# Reshaping a Minibinder for Ribonuclease VapC

An exposed isoleucine juts from a helix of the target, ribonuclease VapC from *Brevundimonas*, with arginines to one side and a hydrophobic patch nearby. A 90-residue minibinder lays its first and fourth helices across this site. All structures here are computed rather than measured, as is every verdict on whether binding strengthens, weakens or holds.

Target sequence: MKWLLDTNAFSEPGRARPDAGFADWFERTDEADMVLSVVTIGEMDRGLALMAEGARKIRLEAINRGALQAFDGHILPIDLRTARLWGDLSARLKADGLNFGVPDEMIAATALQHGLTVVSRDRRPFDASGCRVLSPWSE

Starting binder: RPYIFTEEQEEEYEEIVDELEEEAEEEGDEERLRRIRELRFMIEILRRRRERAESGEEDEEDEEEDPEVARLSNMKIHWIIYWILSQLLQ

Computed backbone of the complex, before any changes:
Amino acid sequence: MKWLLDTNAFSEPGRARPDAGFADWFERTDEADMVLSVVTIGEMDRGLALMAEGARKIRLEAINRGALQAFDGHILPIDLRTARLWGDLSARLKADGLNFGVPDEMIAATALQHGLTVVSRDRRPFDASGCRVLSPWSE
Amino acid sequence: RPYIFTEEQEEEYEEIVDELEEEAEEEGDEERLRRIRELRFMIEILRRRRERAESGEEDEEDEEEDPEVARLSNMKIHWIIYWILSQLLQ
Repeated sequence: MKWLLDTNAFSEPGRARPDAGFADWFERTDEADMVLSVVTIGEMDRGLALMAEGARKIRLEAINRGALQAFDGHILPIDLRTARLWGDLSARLKADGLNFGVPDEMIAATALQHGLTVVSRDRRPFDASGCRVLSPWSE
Repeated sequence: RPYIFTEEQEEEYEEIVDELEEEAEEEGDEERLRRIRELRFMIEILRRRRERAESGEEDEEDEEEDPEVARLSNMKIHWIIYWILSQLLQ
């Protein structure tokens, strides 16, 4: 385990015009070293839950099950250690006048817990949290 | 553990792609049709790889595969397929 992808990094490969720098990193990087947070899974499920009832929602539910199978073993939980790290991190950020929201801060806490590098286009929340960050986007 | 793109997943994805294609054709949406062609291409790569694996030829080079795609693992190709489908369904 080496790379914790945030939600935007996770979705980048499927964009109509993926960033060339990210695409190069994605191709060269061993997927055995890539992980996601359960927070990212929760964000996907939230998006699905907000869709209107109907055939498209049913189809996306089926596709999400297939994606979870493909990433089995690559999804990190939030446990007691994560929650404690987040509590300390959130308080420290608040003392500095910062609030990036629970999802990004939980991803940061997960990275700190496991010594992972966060892969993100917007490095600000993770830099402020004291994470190592890789931003392979070309800009 | 090895990633497997099953016949059942392929059939399900192709059914969804067929429906999306019909909608895009009716609307004249050329950008969605382009994305659908990308999907079919990626699904075909996974199907060919599964067929080679089932025949015991998984180590043989497929000279017809696009070199850039040949460097992507099955998991990464499914990752791309998932997000394209997700975008088209939303």

Each variant is built on the running best, initially the starting binder, and only improvements are carried forward.

## p.Arg35Val

Problem: Is p.Arg35Val predicted to be affinity-enhancing, affinity-reducing or affinity-neutral?

Solution: Affinity-neutral, by prediction. In binder helix 2, Arg35 hydrogen-bonds to the target's Gly14 backbone and rests against Ala16. Valine keeps neither contact, suggesting that both are dispensable.

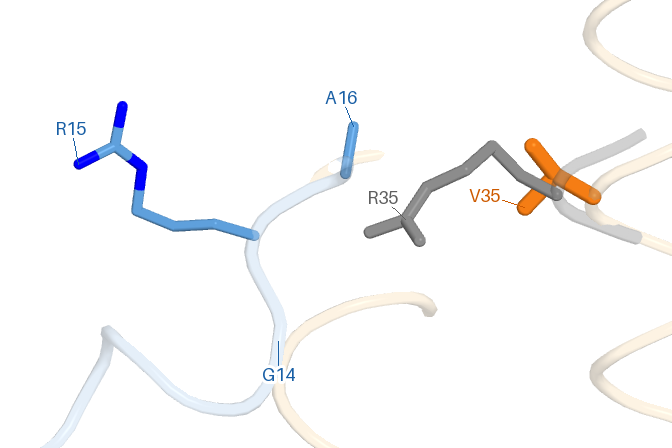
The p.Arg35Val substitution, old side chain gray and new orange, with target Gly14, Arg15 and Ala16 in blue. In every panel, a dashed line is a polar contact in that particular model; some don't hold up in repeat predictions, and the text doesn't count them.

## p.Tyr82Glu

Problem: Should p.Tyr82Glu bind better than, worse than or the same as the running best?

Solution: Worse, as modelled. Tyr82, in binder helix 4, contacts target Met44, Ile63 and Ala67 and hydrogen-bonds to Asn64. Glutamate bonds to the Ala67 backbone but loses Met44 and Asn64. A charged group probably replaces the ring poorly in these largely nonpolar surroundings.

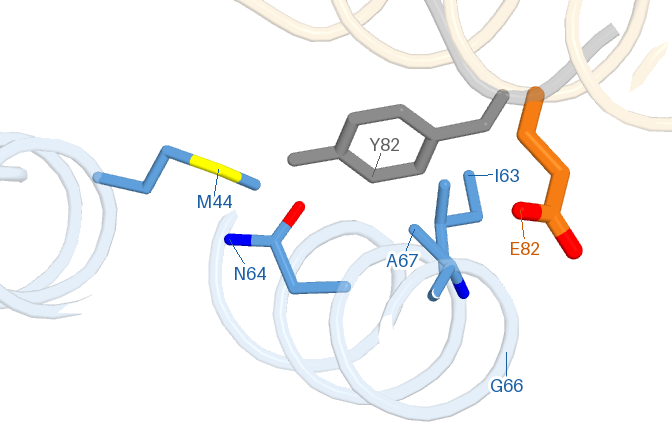
The p.Tyr82Glu substitution with target Met44, Ile63, Asn64, Gly66 and Ala67.

## p.Leu89Trp

Problem: Would p.Leu89Trp be a step backward?

Solution: Yes, predicted binding worsens greatly. Leu89, ending binder helix 4, nestles against target Arg56, Arg59 and Leu60. Tryptophan loses Leu60, and binder Gln90 parts from target Met51 and Leu60. The bulky ring may dislodge the binder's tail.

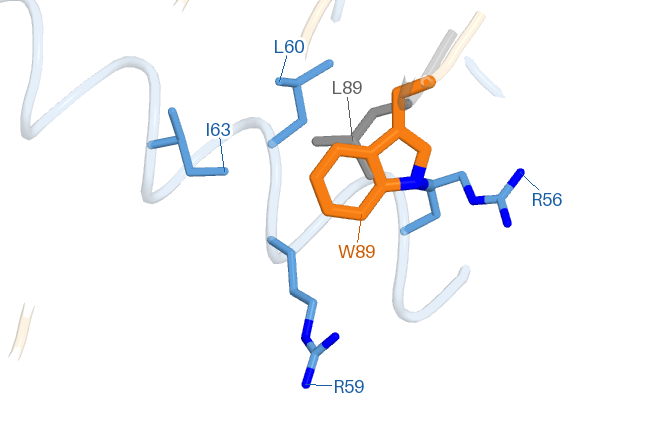
The p.Leu89Trp substitution with target Arg56, Arg59, Leu60 and Ile63.

## p.Arg1Ser + p.Glu12Leu

Problem: What binding outcome is expected from p.Arg1Ser + p.Glu12Leu?

Solution: Likely comparable to the running best. Serine removes the salt bridge between the binder's first residue and target Asp72. In helix 1, leucine settles against target Ala62, which glutamate only grazes. The effects may cancel, or both may be small.

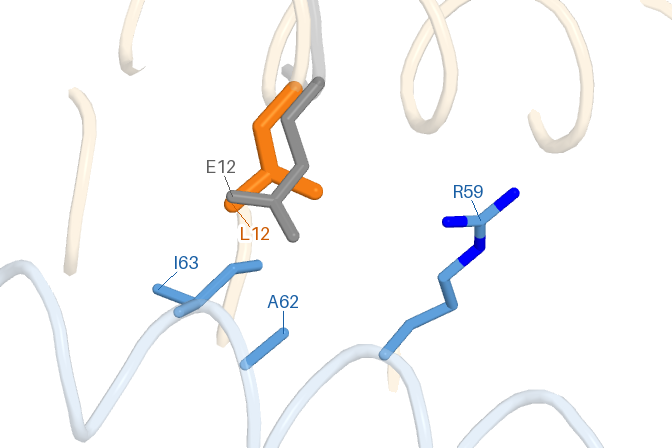
The p.Glu12Leu substitution with target Arg59, Ala62 and Ile63.

## p.Ile16Asp + p.Arg35Leu

Problem: Is p.Ile16Asp + p.Arg35Leu expected to enhance, reduce or preserve affinity?

Solution: Predicted affinity falls. In binder helix 1, Ile16 touches target Arg59 and Ile63. Aspartate gives up Ile63 and forms a salt bridge with Arg59, while binder Glu15 and Glu19 lose theirs. Binder Leu35 keeps target Ala16 but cannot bond to Gly14. Lost hydrophobic cover is a plausible cause, though neither substitution is tested alone.

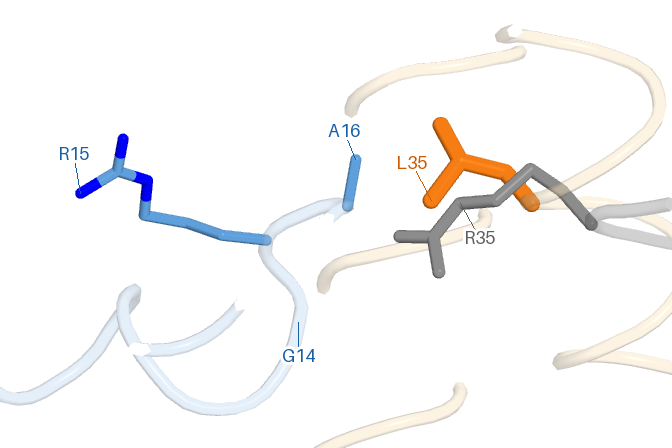
The p.Arg35Leu substitution with target Gly14, Arg15 and Ala16.

## p.Tyr13Val + p.Glu23Asp

Problem: Is p.Tyr13Val + p.Glu23Asp better, worse or the same for binding?

Solution: Worse, by prediction. Both substitutions shorten side chains in binder helix 1. Valine loses tyrosine's contact with target Ile63, whereas aspartate retains the salt bridge to target Arg56. That points toward position 13 without isolating it.

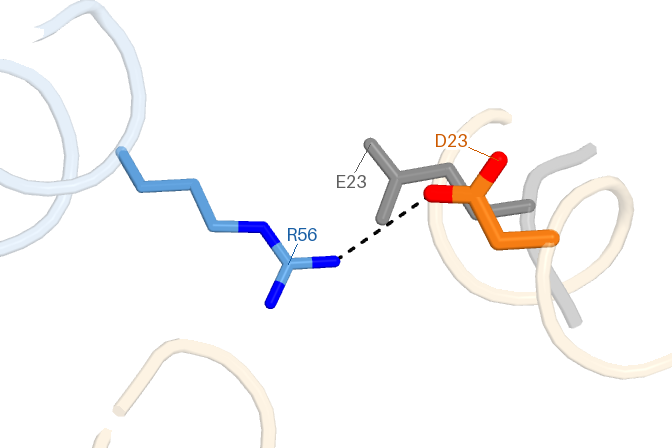
The p.Glu23Asp substitution with target Arg56.

## p.Ile4Phe + p.Lys76Glu

Problem: Would p.Ile4Phe + p.Lys76Glu set this binder back?

Solution: Yes, computed binding worsens sharply. Binder loop position 4 makes no lasting target contact with either side chain. Lys76, in binder helix 4, hydrogen-bonds to the backbone of target Phe26, Glu27 and Thr29. Glutamate cannot donate those bonds and brings negative charge beside target Glu31, making it the likelier cause.

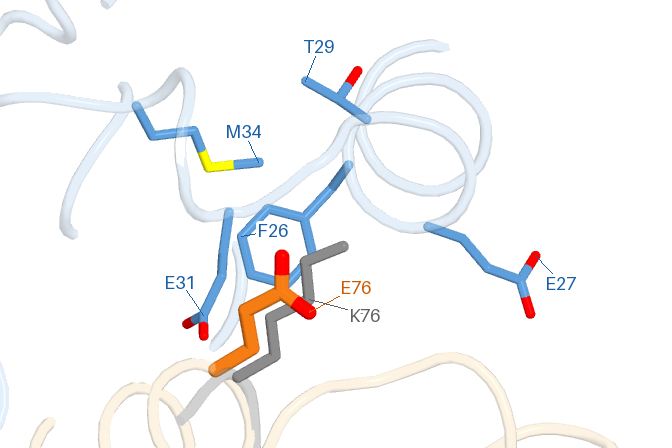
The p.Lys76Glu substitution with target Phe26, Glu27, Thr29, Glu31 and Met34.

## p.Tyr13Leu

Problem: What should we expect of p.Tyr13Leu relative to the running best?

Solution: Binding is expected to be impaired. Like valine, leucine at binder position 13 loses touch with target Ile63. Here the substitution stands alone, suggesting that a hydrophobic side chain also needs sufficient reach.

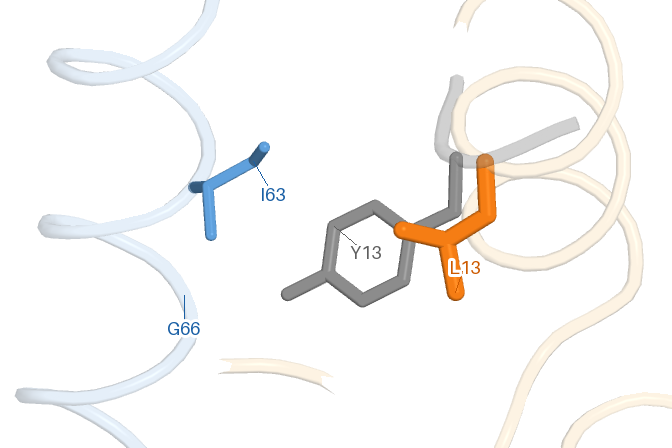
The p.Tyr13Leu substitution with target Ile63 and Gly66.

## p.Leu89Gly

Problem: How would you categorise p.Leu89Gly: enhancing, reducing or neutral?

Solution: Affinity-reducing, as computed. Glycine makes a backbone hydrogen bond to target Arg56 but surrenders leucine's packing against Arg56, Arg59 and Leu60. Its flexibility may also fray the end of the binder helix.

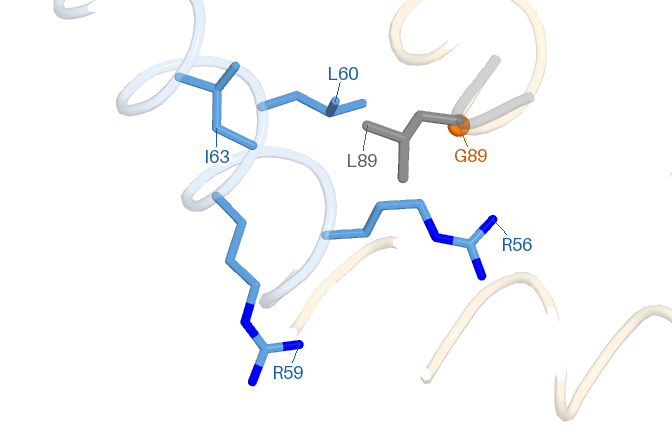
The p.Leu89Gly substitution with target Arg56, Arg59, Leu60 and Ile63.

## p.Tyr82Phe

Problem: Does p.Tyr82Phe leave modelled binding better, worse or the same?

Solution: About the same. Phenylalanine loses the hydrogen bond to target Asn64, preserves the ring's packing and adds target Phe10. Considered alongside glutamate, this suggests that the ring matters more than the hydroxyl.

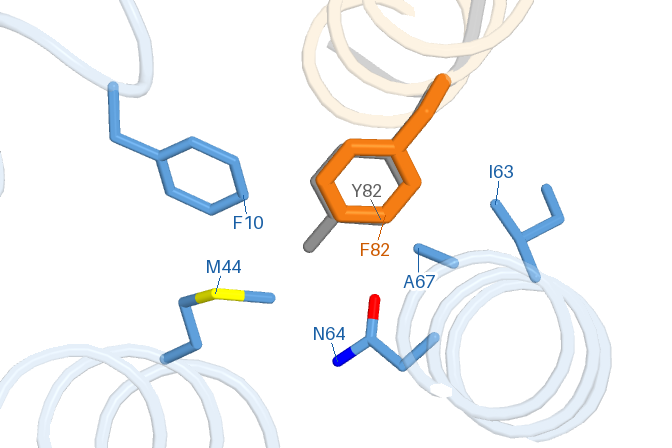
The p.Tyr82Phe substitution with target Phe10, Met44, Ile63, Asn64 and Ala67.

## p.Glu19Asp

Problem: Would p.Glu19Asp be a step backward?

Solution: No, the prediction is more like standing still. In binder helix 1, the shorter acid keeps the salt bridge to target Arg59, although binder Glu15 lets go of that residue. The flexible arginine probably accommodates either length.

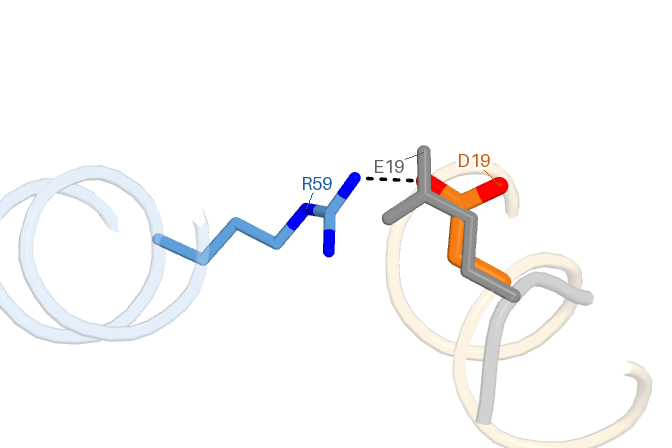
The p.Glu19Asp substitution with target Arg59.

## p.Leu89Tyr

Problem: What is the expected binding outcome of p.Leu89Tyr?

Solution: Likely impaired relative to the running best. Tyrosine retains leucine's partners and adds target Ile63, but binder Tyr82 and Leu88 lose their hydrogen bonds to target Asn64 and Arg56, respectively. As with tryptophan, a large ring may unsettle its neighbours.

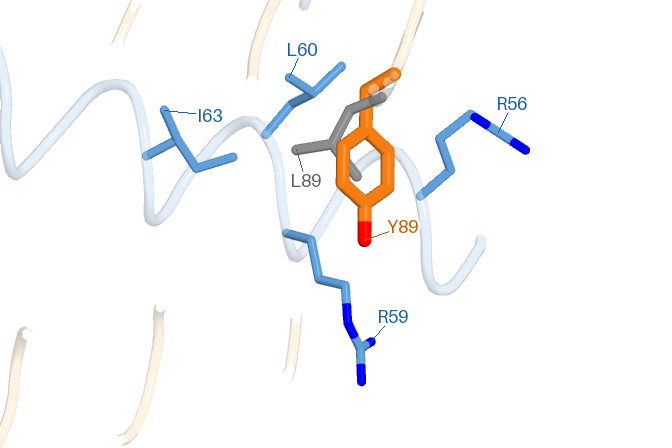
The p.Leu89Tyr substitution with target Arg56, Arg59, Leu60 and Ile63.

## p.Trp83Asn

Problem: Is p.Trp83Asn predicted to be affinity-enhancing, affinity-reducing or affinity-neutral?

Solution: Affinity-enhancing, by prediction, and it becomes the running best. Trp83, in binder helix 4, lies against target Phe10 and Ser11 and bonds to the Phe10 backbone. Asparagine keeps that bond and adds another to the Pro13 backbone, though this does not appear in every model. Binder His78 and Tyr82 now reach target Gly66 and Phe10, respectively, so the smaller residue may let the helix seat better.

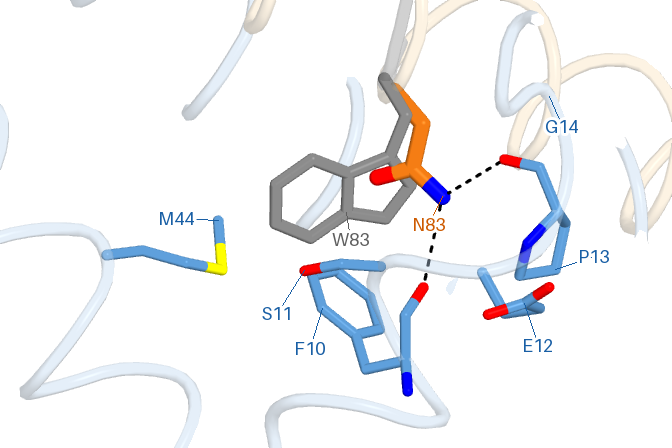
The p.Trp83Asn substitution with target Phe10, Ser11, Pro13 and their neighbours.

## p.Gln9Met + p.Tyr13Met

Problem: Is p.Gln9Met + p.Tyr13Met better than, worse than or the same as the running best?

Solution: Better in predicted binding, so both join Asn83 in the running best. In binder helix 1, position 9 trades a hydrogen bond with target Gln69 for contact with Ile63, which Met13 also touches, as tyrosine does. Binder Glu12 gains target Ile63 and a salt bridge to Arg59, replacing those from binder Glu15 and Glu19. Flexible methionines may enclose the isoleucine more snugly, but neither earns separate credit.

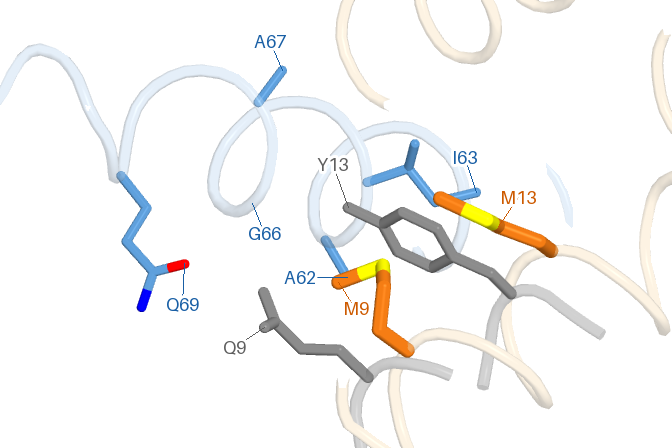
The p.Gln9Met + p.Tyr13Met substitutions with target Ala62, Ile63, Gly66, Ala67 and Gln69.

## p.Asn83Gln + p.Gln87Glu

Problem: Would p.Asn83Gln + p.Gln87Glu lose ground?

Solution: No, predicted binding roughly holds, and Asn83 stays. In binder helix 4, glutamine preserves asparagine's bond to the target's Phe10 backbone and its packing with Phe10 and Ser11. Position 87 only skims the target before and after. Either amide seems to suit position 83.

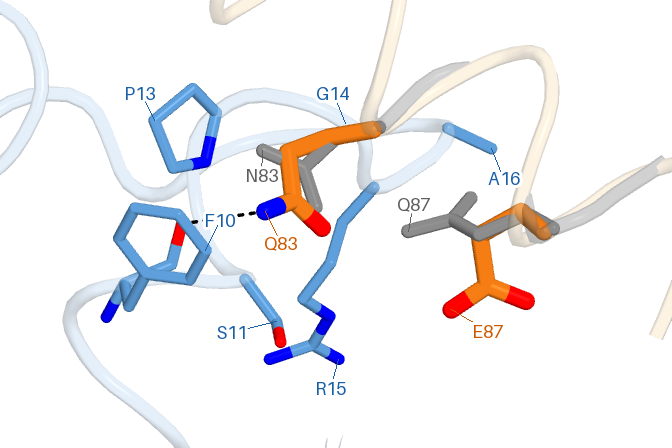
The p.Asn83Gln + p.Gln87Glu substitutions with target Phe10, Ser11, Gly14 and their neighbours.

## p.Met9Arg + p.Glu23Asp

Problem: What binding outcome do you expect from p.Met9Arg + p.Glu23Asp?

Solution: Likely impaired relative to the running best. Arginine at binder position 9 abandons target Ile63 and merely brushes Ala62, Gly66 and Gln69. This time, aspartate at position 23 loses the salt bridge to target Arg56. Either loss could contribute.

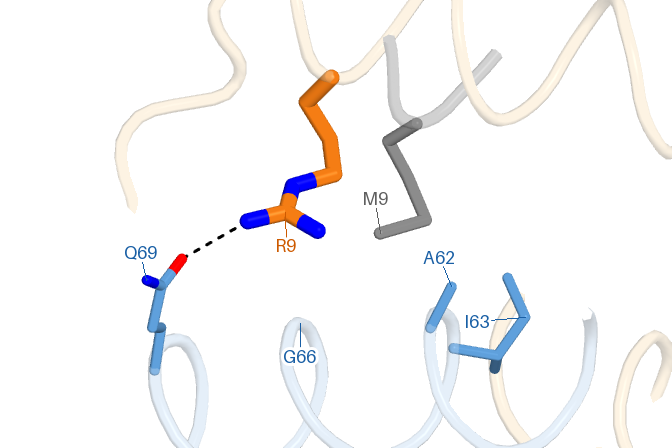
The p.Met9Arg substitution with target Ala62, Ile63, Gly66 and Gln69.

## What does this target want?

The best design overall carries p.Gln9Met + p.Tyr13Met + p.Trp83Asn. It is predicted to bind far better than the starting binder, and its interface is modelled with confidence.

Final binder: RPYIFTEEMEEEMEEIVDELEEEAEEEGDEERLRRIRELRFMIEILRRRRERAESGEEDEEDEEEDPEVARLSNMKIHWIIYNILSQLLQ

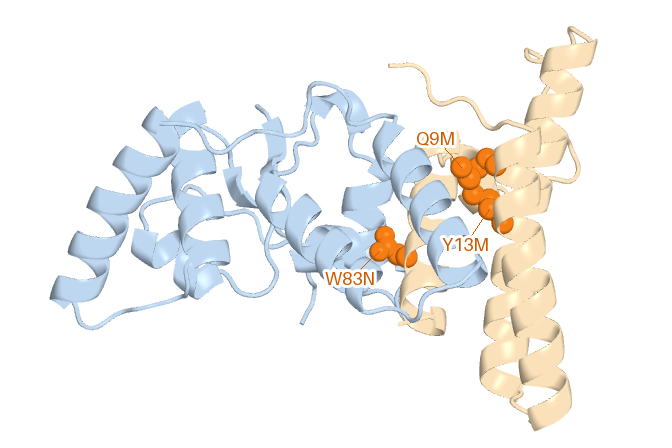
The final complex, target pale blue and binder pale orange, with the side chains from p.Gln9Met + p.Tyr13Met + p.Trp83Asn as orange spheres.

In binder helix 1, the predictions favour nonpolar side chains long enough to reach target Ile63, as the paired methionines at 9 and 13 do. They also support keeping Ile16, with acids facing target Arg56 and Arg59. Either acid serves at 19, while glutamate is the safer choice at 23, although aspartate there is never tested alone.

In binder helix 4, they favour lysine at 76 to bond with the target's backbone, an aromatic ring at 82, a compact amide at 83 and leucine at 89. Binder Trp79 occupies the hydrophobic patch around target Phe10, Phe26 and Phe71, but no variant probes its importance.

The predictions argue against glutamate at 82, leucine at 13, and glycine or large rings at 89. With less certainty, because these come only in pairs, they also discourage acids at 16 and 76, valine at 13 and arginine at 9.